# Designing a minibinder against ribosome-binding factor A

How does a helical protein grip a surface where oily side chains sit among charged groups and loop backbone? The oily groups favor burial, while the polar ones need new partners for any water they lose. That is the problem at this site on ribosome-binding factor A from Acidobacteriota.

Target sequence: MQGSGSRADRIADHIKDHVSQLLSFEVKDPAVGLLTVTHVKLTGDMGLAHVYYTLVGDEVERAKTARALDRATAFVRRRLAEDMNMRRAPDVRFHYDENVERQERVATLLQEIATERAEREKREQAETTPDDNTQ

Starting binder, 92 residues: SERRERVRERLEQYREPFERNPFFARLFRRSRREVERLLDSPDFSLAALKRLRRRLVREYRDRLFSFPEDTDQEERMRMKQLTPDFLRMLLQ

Backbone model:
């Protein structure tokens, strides 16, 4: 059972972010393509991280990406152990995410960007009375 | 026509995130024009849209890997999250 705000949830989030960075910037295989890590599920004993991803492409691109991820698995596991200071790094398994809920995650990101803009505008309006140099 | 209207509405959602980023702004504006021109074409076909998206996938992939070294990491990750979703939306 995964509790909200638990250490296991924090570790899974860190794994998601770290794997996303590794696959985006350190794995130089073009077959990784436009891969997006959507979420990570960590088993209760923390021995296995299920990394879910999606990508833009047809079945040929999906197959190429799956093979590239298989080749990168040992690298990813090693880097997780080193970078997260884990006594034993979890095994890593990649799964293509077929879930429609991904639209909701991007909708949330777009809404957060819009909210940040609205909050910035409110702060700028509130600050105009004493000092208007934040432009 | 139903796909056309849906794509137009969703394109607007991506405008600010892409246009506020100087490395993507021109590419996105051109991409939007190309998509809209194709959707409005009397010669529209799903095959033509798939070919356009395949080319856009390549262009955006190259742009994502061309980020300057001093780019804010959070912005790089935001663009990495948004770009695949934008491209996938074109064929939904």

Every structure and effect on binding here comes from a prediction model, not a laboratory test. In each round, a script mutates the best design so far, called the reference. Target residues are identified as such; all others belong to the binder.

1. Does binding get worse or better with V57->F + L87->A? Worse, the prediction says. V57 in helix 3 rests against target L34, and L87 in helix 4 against target L34 and V56. The variant has no reliable placement. Crowding at one position or a gap at the other could be responsible.

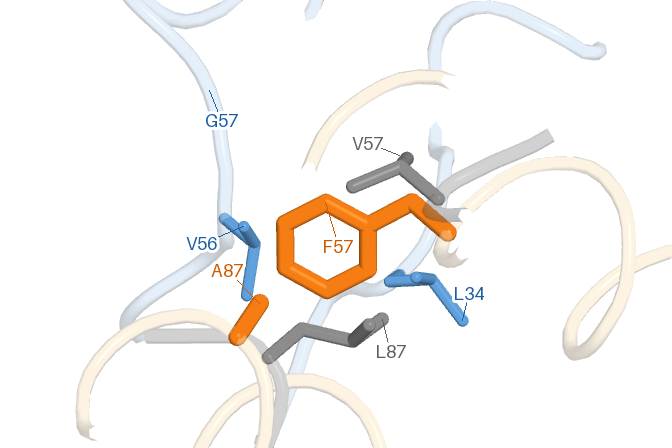
V57->F + L87->A overlaid on the earlier pose, with old side chains gray, new ones orange, and target L34, V56 and G57 blue. Each close-up shows one of several predicted models, with close polar atoms joined by dashes; the text follows the consensus of the predictions, so the two can differ.

2. What is the call on D62->E + K80->H: keep, cut or indifferent? Keep; predicted binding improves greatly, and this becomes the reference. Position 62 has no persistent contact before or after, and H80 lies against target S24 as lysine does. Elsewhere, Q13 and Y14 gain packing on target L110, and E16 on target I113, while L87 and R88 lose theirs on target V56. The mutated residues' own contacts do not explain the gain.

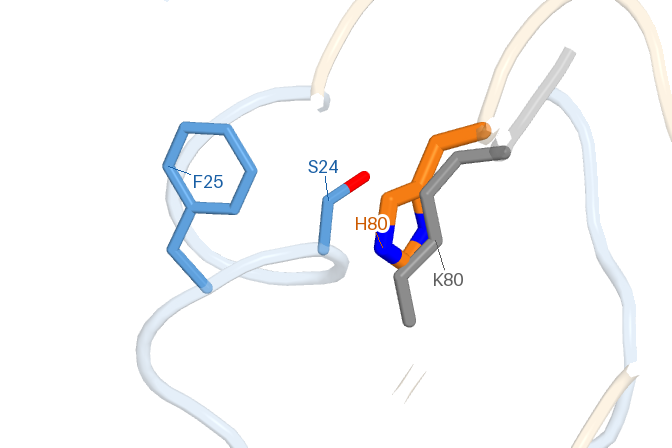
K80->H beside target S24 and F25.

3. Is L64->N + F65->L harmful or helpful to the complex? Very harmful, as modelled. In helix 3, position 64 stays marginal, while 65 goes from grazing target L23, S24 and V27 to nestling against target F25 and K28. Helix 1 loses contacts with target L110 and I113. That loss, or polar asparagine near oily groups, may outweigh the new packing.

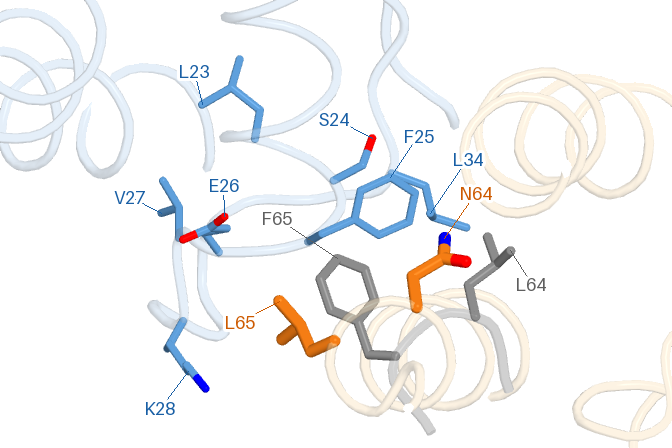
L64->N + F65->L with target L23 through K28 and L34.

4. Before E16->D + R61->I goes on an order sheet, does it hurt binding? Yes, predicted binding suffers badly, and no dependable pose emerges. In the reference, E16 forms a salt bridge with target R120, and R61 hydrogen-bonds to the backbone of target D29 and V32. Aspartate has less reach and isoleucine's side chain cannot donate hydrogen bonds, so either could contribute.

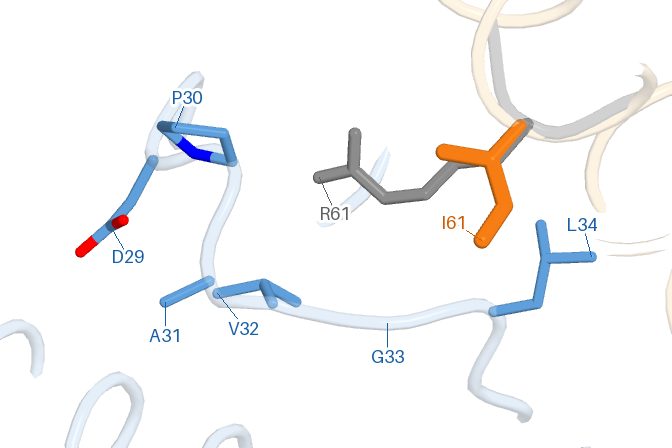
R61->I overlaid on the earlier pose, beside target D29 through L34.

5. True or false: L64->N + F65->L + Q73->M costs some binding. True, computed binding falls. Positions 64 and 65 still only brush the target, while M73 keeps glutamine's contact with target F25 and adds target Q21. Only methionine distinguishes this variant from round 3, so its added packing may be why the loss is milder.

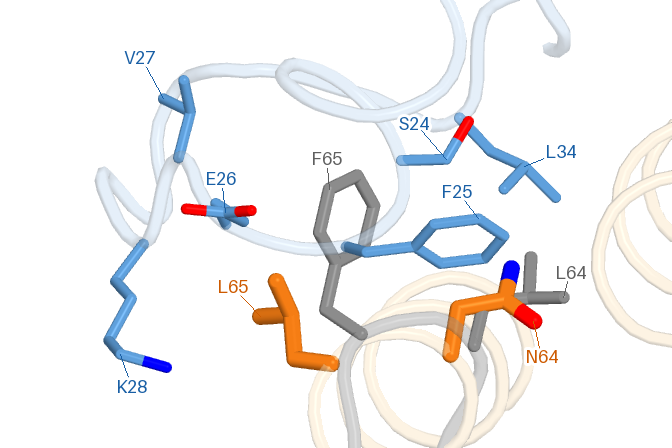
L64->N + F65->L near target S24, F25, K28 and L34, with the old binder overlaid on the new pose.

6. Does P17->Q + R54->H + V57->W reduce affinity? Yes, predicted affinity drops sharply. In the reference, P17 meets target I113, R54 skims target D58, and V57 sits against target L34 and V56. The variant cannot be placed with confidence. As in round 1, an aromatic ring may be too large for position 57, though neither round isolates it.

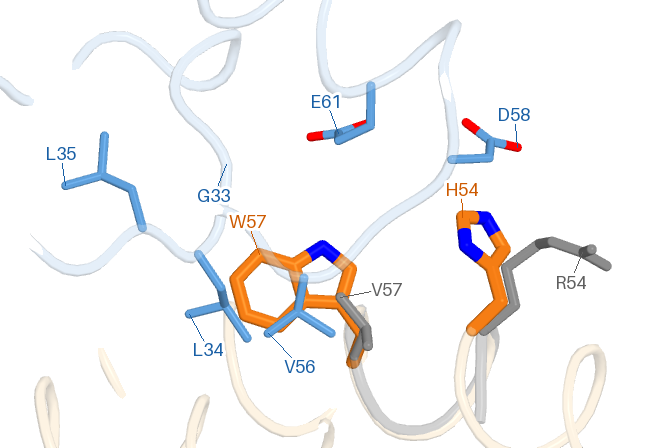
R54->H + V57->W overlaid on the earlier pose, near target L34, V56 and D58.

7. Is binding worse or better with R78->V + Q81->V? Much worse, by prediction. Both original helix 4 residues lean on target L109, and Q81 hydrogen-bonds to target R105. The variant's pose is uncertain; short, branched valines plausibly sacrifice reach and helix stability.

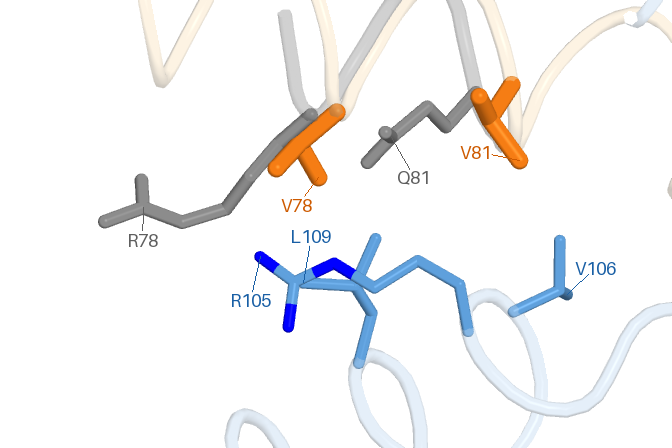
R78->V + Q81->V overlaid on the earlier pose, near target R105, V106 and L109.

8. Keep, cut or indifferent for R53->Q + F65->L + P84->V? Keep; modelled binding improves greatly, making this the reference. Position 53 retains contact with target V56. Where F65 hardly touches, L65 fits against target F25, E26 and K28, with a backbone hydrogen bond to the last. V84 replaces proline's glancing contacts with packing on target L34 and V56. The pose shifts: R61 gains hydrogen bonds to the backbone of target L23 and V27, while Q13 and Y14 release target L110. A closer fit around the loop may explain the gain, but no single mutation can take credit.

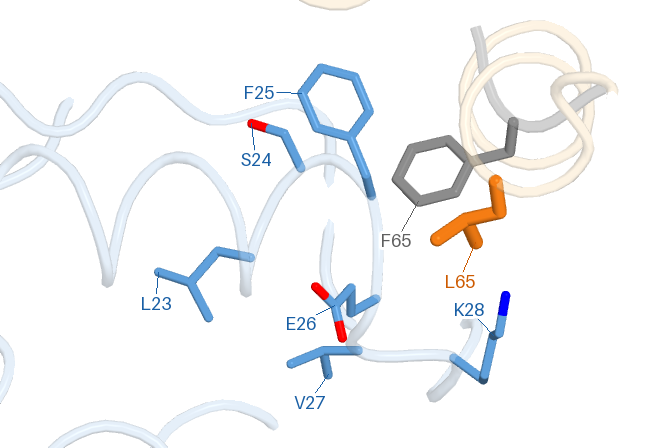
F65->L beside target L23 through K28.

9. Is H80->K + T83->S harmful or helpful? Neither; the prediction is roughly neutral, and the reference stands. Lysine preserves histidine's hydrogen bonds to target S24 and the target L35 backbone, along with packing on target F25, which may explain the tolerance. Serine loosens threonine's contact with target L34, and L65 loses its backbone hydrogen bond, at little apparent cost.

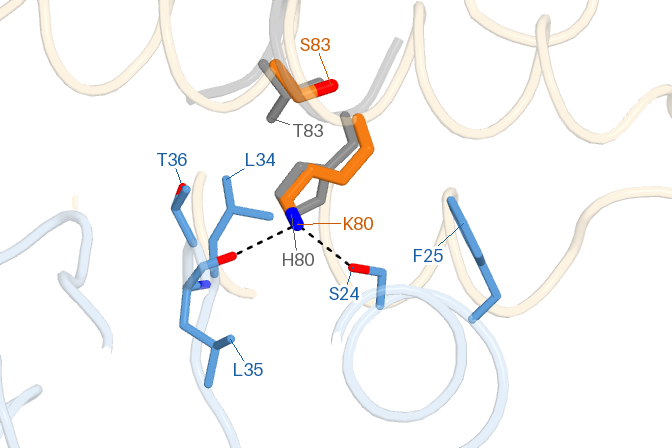
H80->K + T83->S near target S24, F25, L34 and L35.

10. Would ordering L64->W + M77->I + L87->W mean weaker binding? Yes, binding is expected to suffer greatly, with no trustworthy pose. In the reference, M77 contacts target F25, while L64 and L87 only graze target L34 and nearby residues. Such light contact need not mean there is room for tryptophan.

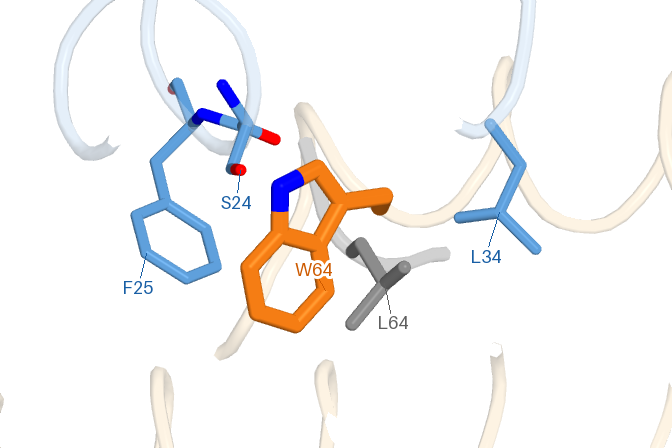
L64->W overlaid on the earlier pose, near target S24, F25 and L34.

11. True or false: Q53->I + H80->T sacrifices binding. True, much of the predicted binding is lost. Q53 touches target V56, and H80 links target S24, F25 and L35; the variant has no convincing placement. Both replacements branch close to the backbone, which may suit these helices poorly.

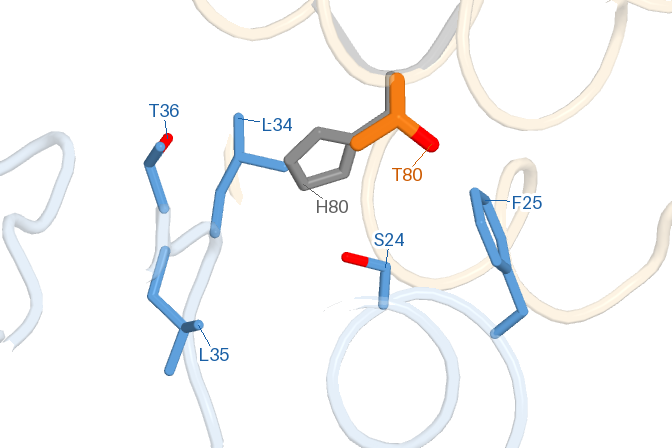
H80->T overlaid on the earlier pose, near target S24, F25 and L35.

12. Does F67->I + V84->E lower affinity? Yes, computed affinity falls steeply. Loop residue F67 lies against target F25, which isoleucine scarcely reaches. E84 keeps valine's contacts with target L34 and V56 and adds a hydrogen bond to target T36. That bond may not repay the lost aromatic packing or the cost of placing charge on an oily patch.

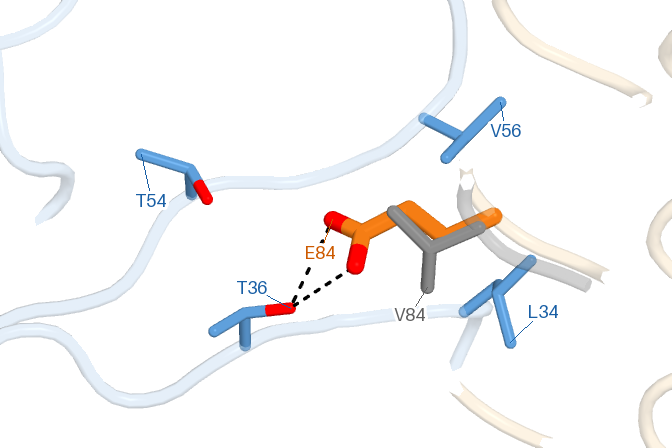
V84->E among target L34, T36, T54 and V56.

13. Does R61->W + L65->E make binding worse or better? Far worse, the model predicts, leaving the pose unresolved. In the reference, R61 hydrogen-bonds to the backbone of target L23, V27, V32 and G33, and L65 covers target F25, E26 and K28. Tryptophan probably cannot reproduce that network, and glutamate may be repelled by target E26.

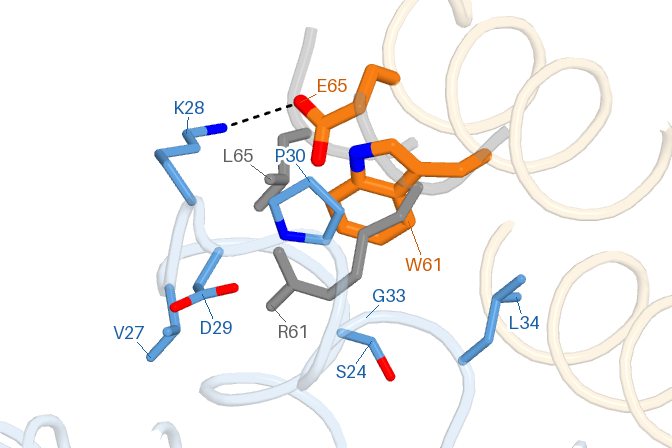
R61->W + L65->E near target V27, K28, D29 and G33.

14. What is the call on R76->E + H80->F: keep, cut or indifferent? Cut; predicted binding worsens severely, with no credible pose. Both original residues flank target F25. Charge reversal or phenylalanine's bulk could disturb this region, and phenylalanine also lacks histidine's hydrogen-bonding groups.

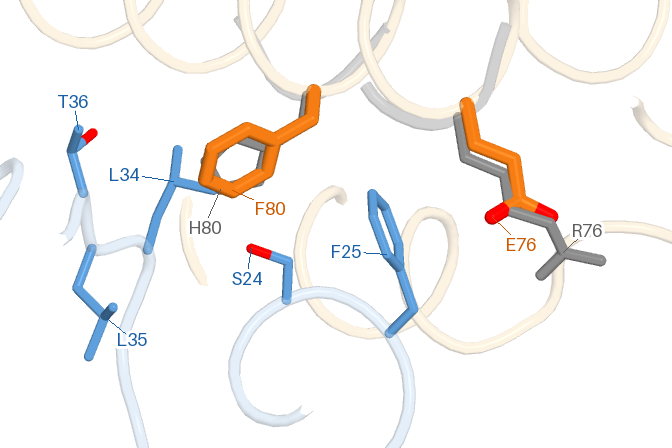
R76->E + H80->F overlaid on the earlier pose, near target S24, F25 and L35.

15. Does T83->V + V84->Q harm or help the complex? It does great harm in the model. V83 makes weaker contact than threonine with target L34. Q84 retains packing on target L34 and V56 and adds a hydrogen bond to target T36. As in round 12, that bond accompanies a loss, hinting that a long polar side chain fits poorly here.

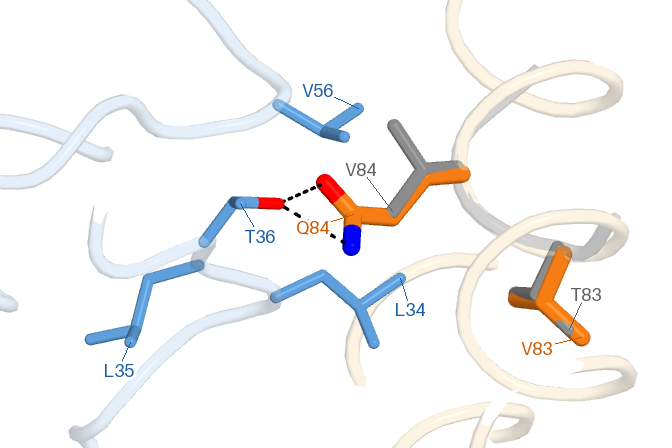
T83->V + V84->Q near target L34, T36 and V56, with the old binder overlaid on the new pose.

16. Before E2->A + Q73->M + H80->A is ordered, does it hurt binding? No, it is predicted to be essentially neutral, and the reference stays. Position 2 goes from no steady contact to brushing target T115. A80 gives up histidine's hydrogen bonds but still meets target F25, and M73 adds target F25 to glutamine's contact with target Q21. Either those bonds matter little or methionine compensates.

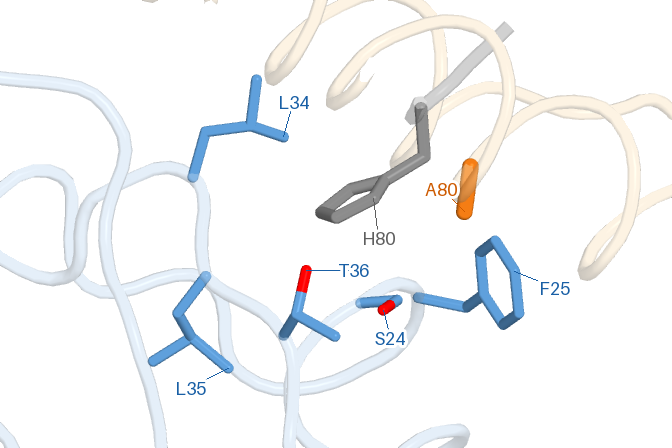
H80->A near target S24, F25 and L35.

17. True or false: L65->R + V84->I costs binding. True, and the predicted loss is large. I84 keeps valine's partners. R65 trades leucine's packing for hydrogen bonds to the backbone of target V27, D29 and V32, while R61 loses those to target L23, V27 and G33 and gains one to target P30. The arginines may be competing for the same loop.

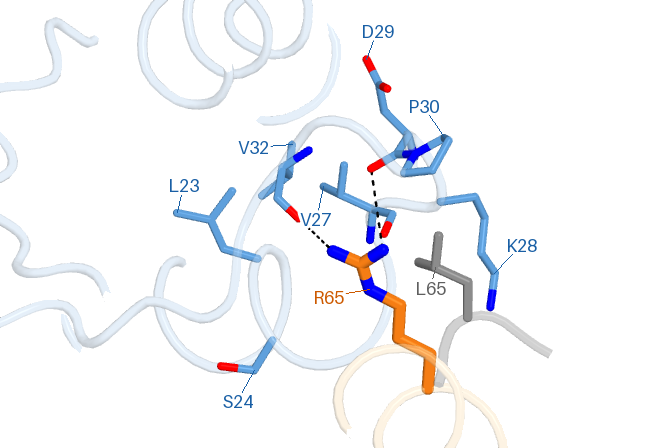
L65->R near target V27, K28, D29 and V32.

18. Does R61->D + R88->L reduce affinity? Yes, modelled affinity decreases greatly, and no reliable pose remains. R88 only skirts the target around V56, whereas R61 bonds extensively to the target backbone. Aspartate, short and unable to donate hydrogen bonds to carbonyls, is the likelier cause.

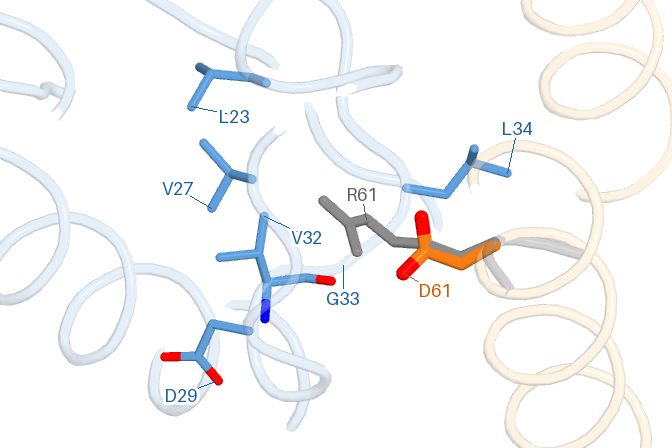
R61->D overlaid on the earlier pose, near target L23, V27, V32 and G33.

19. Is binding worse or better with L65->A + R76->K? Most likely neither, by prediction, so the reference is unchanged. K76 rests on target F25 as arginine does, while A65 replaces leucine's packing with faint contacts at target S24, F25 and V27. Leucine's packing therefore seems dispensable in this combination.

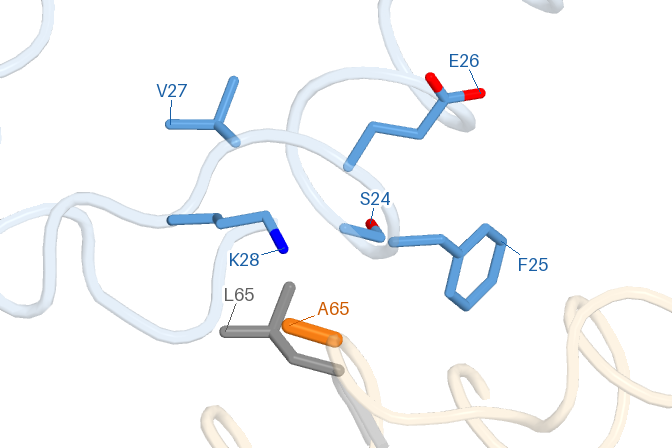
L65->A beside target S24 through K28.

The best design overall comes from round 8 and carries R53->Q + D62->E + F65->L + K80->H + P84->V. It is predicted to bind far better than the start, with a confidently modelled interface.

Final sequence: SERRERVRERLEQYREPFERNPFFARLFRRSRREVERLLDSPDFSLAALKRLQRRLVREYRERLLSFPEDTDQEERMRMHQLTVDFLRMLLQ

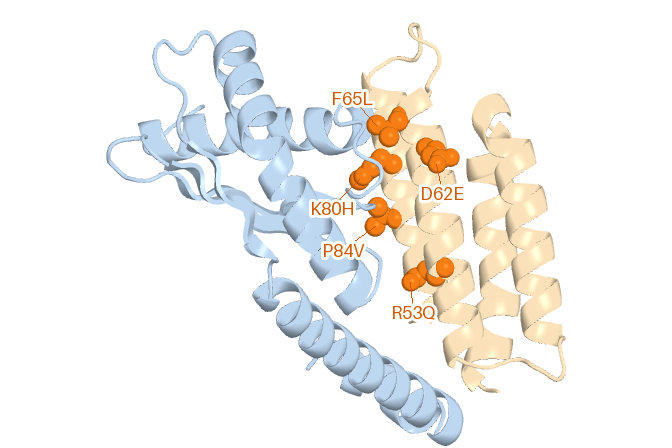
The final complex, with the target pale blue, the binder pale orange, and side chains that differ from the start as orange spheres.

What does this target want from a binder? The predictions favor an interface carried by helices 3 and 4, although every round combines mutations, so individual preferences are inferences. The clearest is arginine at 61, donating hydrogen bonds to the backbone in and beside the target's V27 to G33 loop. Every variant replacing it loses a reliable pose.

Around target F25, the predictions favor packing from F67, M77 and a long positive side chain at 76. Position 80 accepts histidine, lysine or alanine, and 65 accepts leucine or alanine, depending on accompanying mutations. Against target L34 and V56, the favored residues are compact, namely V57, T83 and V84, with Q53 alongside and R54 forming a salt bridge to target D58.

The predictions disfavor combinations with bulky aromatics at 57, 64 or 87, asparagine at 64, charge at 65, threonine or phenylalanine at 80, or side chains larger than valine at 84. They favor preserving the R61 network and the snug packing around it over simply adding bulk or hydrogen bonds.